Client: Which surface does this 83-residue minibinder cover? The target is a ribonuclease/ribotoxin from Sordariales.

Target: MKSYSIIVSLMAALAVGAPLEATNSNATVSNSNGTDTKIVPQAFTRFRCRNSEGAITFDKNRVFANVQNFPDRETPGLSGYPHEFSNFQGFAWDFNQWQCGNYEPLLEMPVFPDGHLYKWNVNRNAAGGESPGPARAIYTATGVIQFCGLIAHTSGNQGYFDKCEEI

Starting binder: QEYPDQGDFLGNDYSPASRKLKRKFIRFMREQMKILPEEGKPDLERFLKELEEFLSTLSPDERERVKGFDLEKVLDFYENAFQ

Co-folded model of the target and the binder:
Amino acid sequence: MKSYSIIVSLMAALAVGAPLEATNSNATVSNSNGTDTKIVPQAFTRFRCRNSEGAITFDKNRVFANVQNFPDRETPGLSGYPHEFSNFQGFAWDFNQWQCGNYEPLLEMPVFPDGHLYKWNVNRNAAGGESPGPARAIYTATGVIQFCGLIAHTSGNQGYFDKCEEI
Amino acid sequence: QEYPDQGDFLGNDYSPASRKLKRKFIRFMREQMKILPEEGKPDLERFLKELEEFLSTLSPDERERVKGFDLEKVLDFYENAFQ
């Protein structure tokens, strides 16, 4: 029920007892599923981040792939990223919930819809640097990189975030 | 630099004692975020009074460690909630 409740809060779909398991992010190959004819919810395939200037959509698989290429470090590169995310707003994470709720530090890293790796080790104010944009992937790097969720600034001049929704 | 980042307001000391203090401060901040008004501006005067009370409960070691926090940025973050 909790997994289904999380899905319902992210999508208004008729999901009937099919827990959304993170194994899909890992899965791959065989998948046949045979004879189960019950209605199952459509898998959410994207994130949508809204701010005062509009909405930005990300493909989930592209975000997941990008996160796996993040540097395995807890201290900033020349851009100032990655760095600790304190989570003052108290977001609850929808991915890797135990790890993301219990491991420290939570880290943040800019992400973009096209899935490119942010130039984290280039001074972002120098020639060749890259603006971080509004969106951040939150993750842990303790032992293994674990994605927690996607958040975005609500405006360009605030440190305040909203959690992006799955759609 | 278009999107100011407020993620590392609590300094770069990752020792166990400093992480313990950070967790206490994060809990304090989360309680403050829960009582933000739905409309209008945050009550900065109450926040500052409660922050001073929090700081007054710190041990001598914690008082030394909290100097690594960027409390000015924390105040900025709180004051600008709901823009």
């Amino acid at each position: 029920m909790k997994s289904y409740s999380i899905i319902v809060s992210l999508m208004a779909a008729l999901a009937v007892g099919a827990p959304l398991e993170a194994t899909n992010s890992n899965a791959t190959v065989s998948n046949s599923n045979g004879t189960d004819t019950k209605i199952v919810p459509q898998a959410f395939t994207r994130f949508r981040c809204r701010n005062s200037e509009g909405a930005i959509t990300f493909d989930k698989n592209r975000v997941f792939a990008n996160v796996q290429n993040f540097p395995d470090r807890e201290t900033p590169g020349l851009s100032g990223y990655p760095h600790e995310f304190s989570n003052f707003q108290g977001f609850a994470w929808d991915f890797n919930q135990w790890q993301c709720g219990n491991y420290e530090p939570l880290l943040e890293m800019p992400v973009f819809p096209d899935g490119h790796l942010y130039k984290w080790n280039v001074n972002r104010n120098a020639a060749g640097g890259e603006s971080p944009g509004p969106a951040r992937a939150i993750y842990t790097a303790t032992g293994v990189i674990q994605f927690c969720g996607l958040i975005a600034h609500t405006s360009g001049n605030q440190g305040y975030f909203d959690k992006c929704e799955e759609i | 630099q278009e999107y100011p980042d407020q993620g590392d307001f609590l300094g770069n000391d990752y020792s166990p004692a400093s992480r313990k203090l950070k967790r206490k401060f994060i809990r304090f901040m989360r309680e403050q975020m829960k009582i933000l008004p739905e409309e209008g501006k945050p009550d900065l005067e109450r926040f500052l009074k409660e922050l001073e009370e929090f700081l007054s409960t710190l041990s001598p070691d914690e008082r030394e460690r909290v100097k690594g926090f960027d409390l000015e940025k924390v105040l900025d973050f709180y004051e600008n909630a709901f823009q």

Consultant: Mostly loops, including target residues Y81 to F88, E104 and G156 to Y160. All structures and binding outcomes here come from computation, not measurement. Each design mutates the template, the best binder so far.

Client: Is it correct that R23E with M29K outperforms the starting template?

Consultant: No, it is predicted to bind far worse. In binder helix 2, R23 forms a salt bridge with target E104 and M29 rests against target F88. The variant has no reliable pose, plausibly because one mutation pairs like charges and the other puts a charge against an aromatic ring.

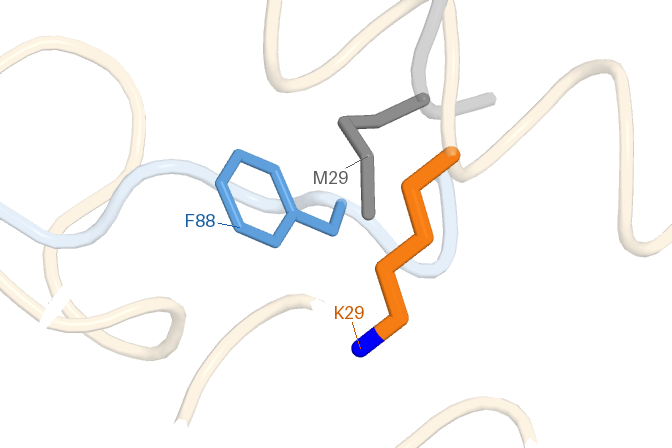
M29K near F88, with the old side chain gray, the new one orange and the target blue. In every panel, a dashed line is a polar contact in that particular model; the text counts only contacts that most of the models share.

Client: Do E2D and R23Q make the binder less effective?

Consultant: No, predicted binding is about equal. The pose shifts, and D2, in the binder's N-terminal loop, makes a salt bridge with target R124 that E2 lacks. Q23 trades its salt bridge to target E104 for a hydrogen bond.

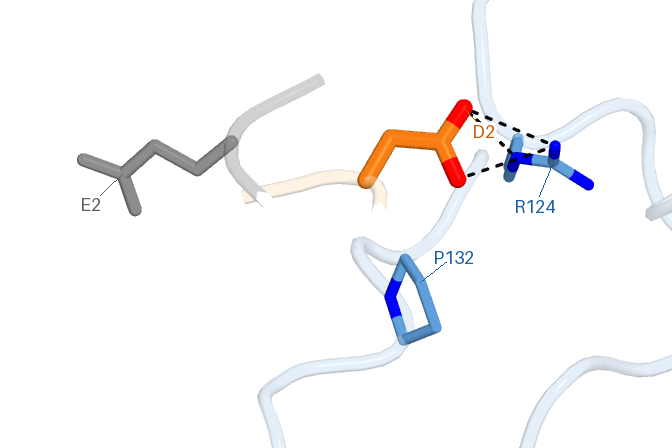
E2D with target R124 and P132.

Client: Could R30Q with F82L strengthen binding?

Consultant: Yes, the prediction improves, making this the template. In helix 2, Q30 keeps arginine's hydrogen bond to the target's N87 backbone and adds packing against F88 and G90, which may explain the gain. Binder R19 also pairs with target E74. Near the C-terminus, F82 only grazes target Y160, and L82 has no lasting contact.

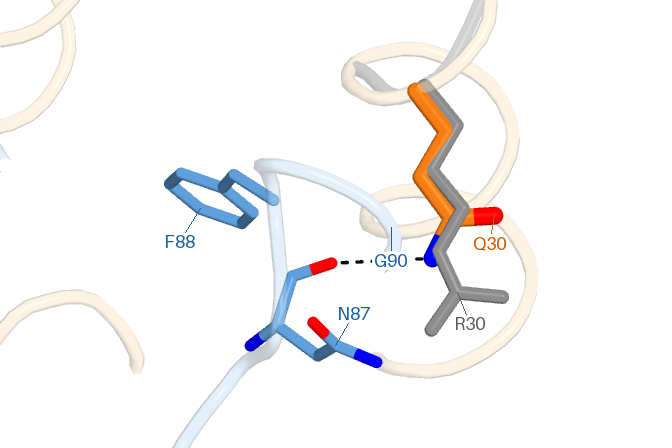
R30Q with target N87, F88 and G90.

Client: Does it bind better with P4I and D8E?

Consultant: Yes, it is predicted to, and both mutations join the template. Loop residue 4 moves from target Q158 to N157 and G159. In helix 1, the longer E8 reaches target H83 and R124, whereas D8 has no stable partner. As the pose shifts, binder D5 switches its salt bridge from target R124 to R136, and binder E2 pairs with R124. The acids seem well matched to these arginines.

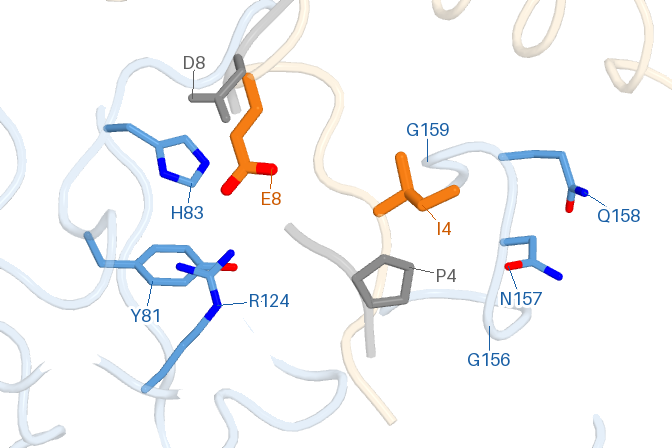
P4I and D8E with target H83, R124, N157 and G159.

Client: Do F77H and N80Q, in helix 5, leave binding unchanged?

Consultant: No, predicted binding falls sharply. F77 lies against target F88, G159 and Y160. The smaller, more polar histidine loses both the packing and the backbone hydrogen bond to Y160. That is the likelier cause, since Q80 still contacts target Q158.

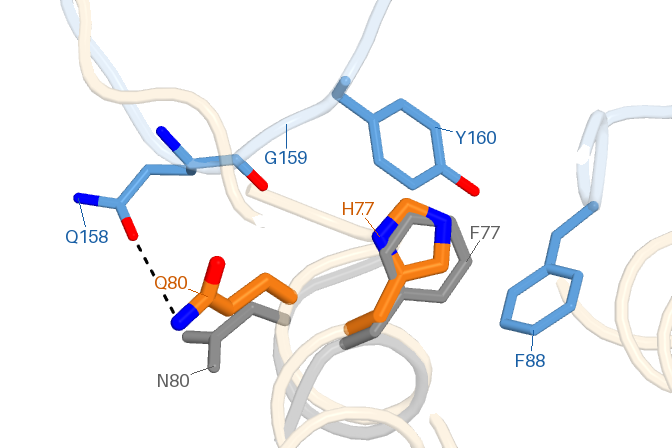
F77H and N80Q with target F88, Q158, G159 and Y160.

Client: Would Y3M with D5M bind better or worse than the template?

Consultant: Far worse, by prediction. Y3 nestles against target G133, P134, H153, S155 and G156, while D5 hydrogen-bonds to Y81 and H153 and pairs with R136. Methionine offers neither a ring nor a charge, and neither replacement engages firmly.

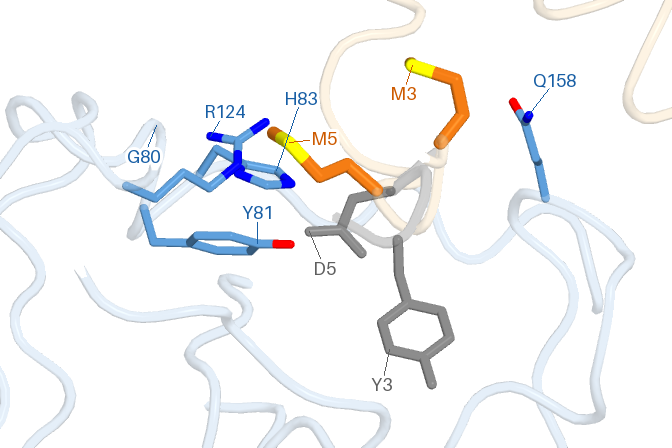
Y3M and D5M with target Y81, H83, R124 and Q158.

Client: Is it fair to say E2K with F77W beats the template?

Consultant: No, they are predicted to be on par. K2 gives up the salt bridge to target R124. W77 retains phenylalanine's contacts, adding target Q89 and a hydrogen bond to the G159 backbone, so loss and gain may cancel.

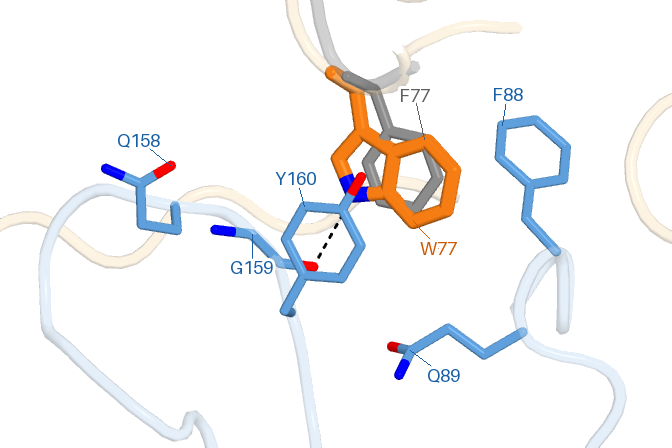
F77W with target F88, Q89, G159 and Y160.

Client: Do G7A and R23V weaken the binder?

Consultant: Yes, greatly, in the prediction. Position 7 in helix 1 only skims target H83 and E84 either way. Valine cannot bond to target E104 as arginine or glutamine does, a likelier explanation, and the pose shifts.

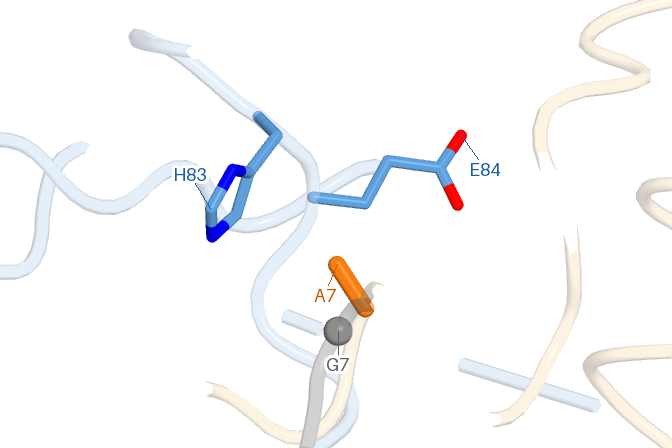
G7A with target H83 and E84.

Client: Could E2V with A81L boost binding?

Consultant: No, the expected binding is weaker. V2 cannot pair with target R124. L81, in the C-terminal loop, still meets target Y160, but binder M33 loses that contact and F77 loses its backbone hydrogen bond there, suggesting crowding.

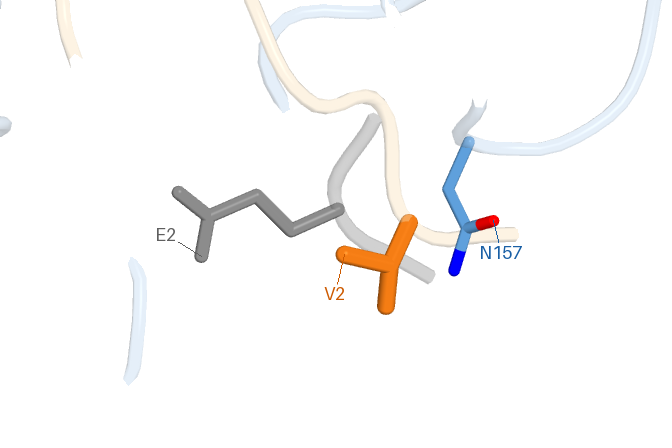
E2V with target N157.

Client: Is binding better with R23E and F25Y?

Consultant: No, it is computed to be far worse. Y25, in helix 2, keeps phenylalanine's contact with target F88, though its hydroxyl may be unwelcome. E23 loses target E104, consistent with repulsion between acids.

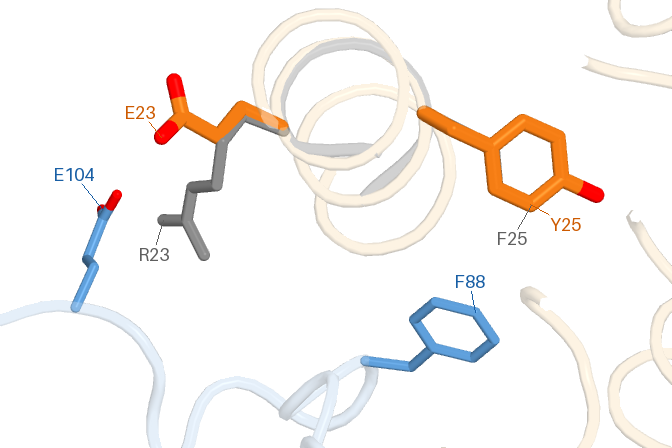
R23E and F25Y with target F88 and E104.

Client: Does binding stay the same with Y3L and Y14A?

Consultant: No, the prediction drops. L3 loses tyrosine's contacts around target P134 and H153, and loop residue A14 no longer reaches target T75 and P76. Both rings probably supply useful flat packing surfaces.

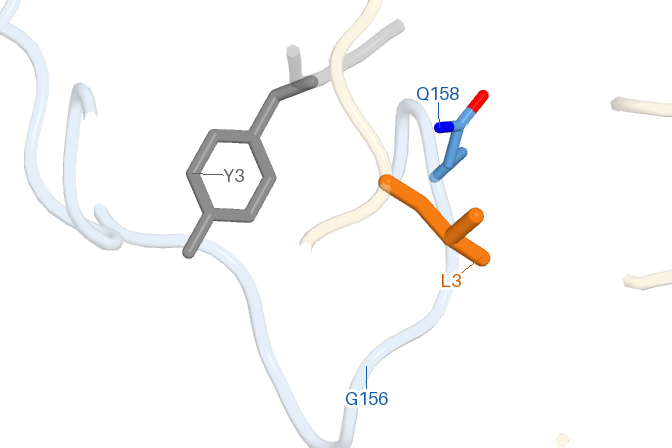
Y3L with target G156 and Q158.

Client: Is F25W with Q30S better or worse?

Consultant: Predicted binding is much worse. W25 still touches target F88, but its bulk may contribute to the shifted pose. S30 seems too short to keep glutamine's hydrogen bond to target N87 or its packing.

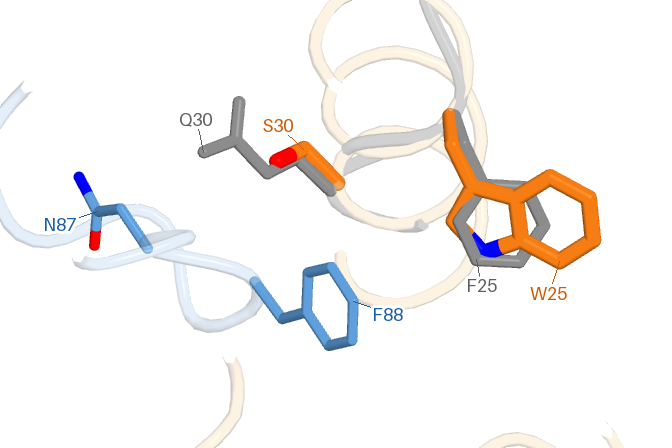
F25W and Q30S with target N87 and F88.

Client: Does E2T with M29G outperform the template?

Consultant: No, it is predicted to fall far short. T2 loses target R124, and G29 has no side chain to cover target F88. Binder L10 also leaves F88, and K22 loses its salt bridge to target E84. Glycine may additionally loosen helix 2.

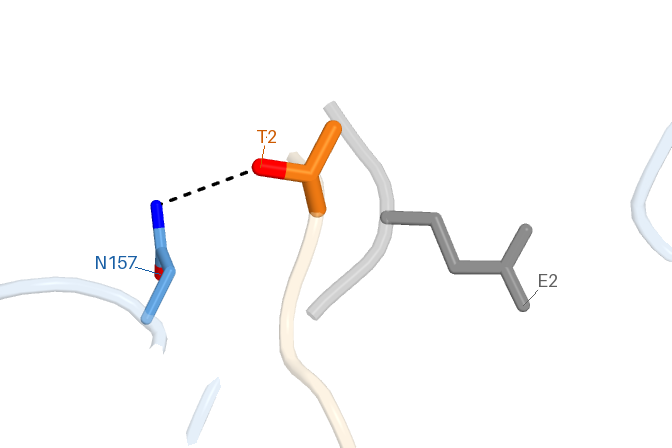
E2T with target N157.

Client: Do V74I and A81V make it less effective?

Consultant: Yes, the modelled binding weakens. Position 74 in helix 5 only brushes target F88 either way. V81 stays on target Y160, but binder M33 loses it, as with L81, again hinting at limited room.

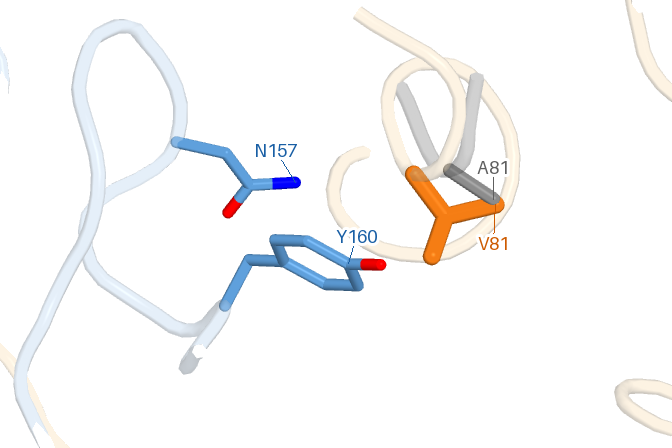
A81V with target N157 and Y160.

Client: Could Q6T with G7I improve binding?

Consultant: No, predicted binding stays level. In helix 1, Q6 hydrogen-bonds to the target backbone at N87, F88 and G159, whereas T6 bonds to S86. I7 adds packing against target H83 and E84, perhaps compensating in the shifted pose.

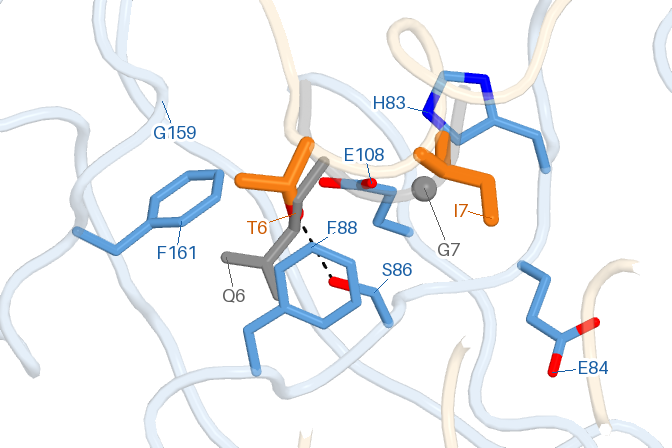
Q6T and G7I with target H83, E84, S86, F88 and G159.

Client: Does it bind better with E8Q and V74L?

Consultant: No, the prediction is about the same. Neutral Q8 keeps target H83 but loses the R124 salt bridge. L74 now reaches target F88, although binder F25 slips off it, so these changes may balance.

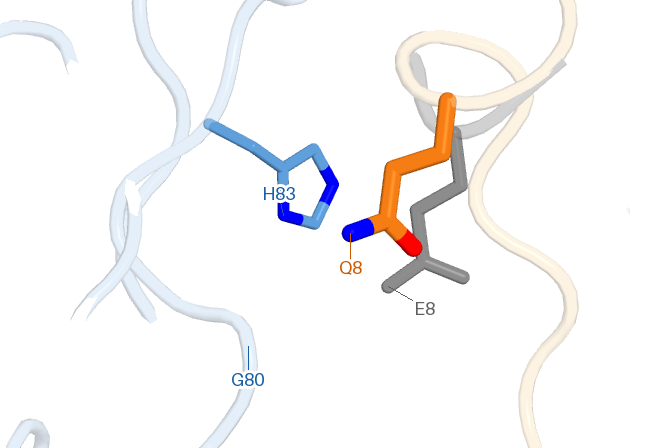
E8Q with target G80 and H83.

Client: Do E2Y and M29F leave binding unchanged?

Consultant: No, it is predicted to decline. Y2 loses target R124, and binder E8 leaves target H83. F29 contacts target F88 as methionine does, so the contacts don't settle which mutation is responsible.

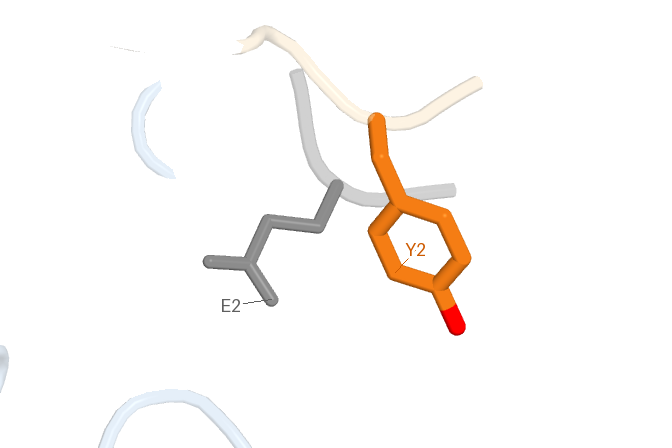
E2Y, with no target residue close enough to draw.

Client: Which design is best overall?

Consultant: The template carrying P4I, D8E, R30Q and F82L. It has a confidently modelled interface and is predicted to bind far better than the starting binder.

Its sequence: QEYIDQGEFLGNDYSPASRKLKRKFIRFMQEQMKILPEEGKPDLERFLKELEEFLSTLSPDERERVKGFDLEKVLDFYENALQ

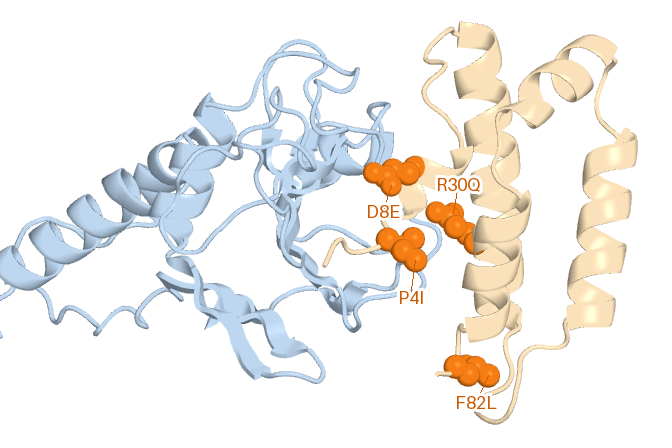
The final complex, with the target pale blue, the binder pale orange and the mutated side chains as orange spheres.

Client: What does this target want from a binder?

Consultant: Mutations come in pairs, so individual roles are inferred. The predictions favor a hydrophobic cradle for target F88, built from binder L10, F25, I26, M29 and F77. Position 77 suits phenylalanine or tryptophan, which also reach target Y160, while neighbouring position 81 seems best kept small.

They also favor binder Y3 against target P134 and H153, I4 against N157 and G159, D5 beside R136, and Q30 bonding to the N87 backbone. Position 23 suits arginine or glutamine facing target E104. Acids at binder positions 2 and 8 complement target R124, though each can be lost in a design that holds level.

The predictions argue against glutamate or valine at binder position 23, lysine or glycine at 29, histidine at 77, serine at 30, bulkier residues at 25 and 81, and removing the ring at 3.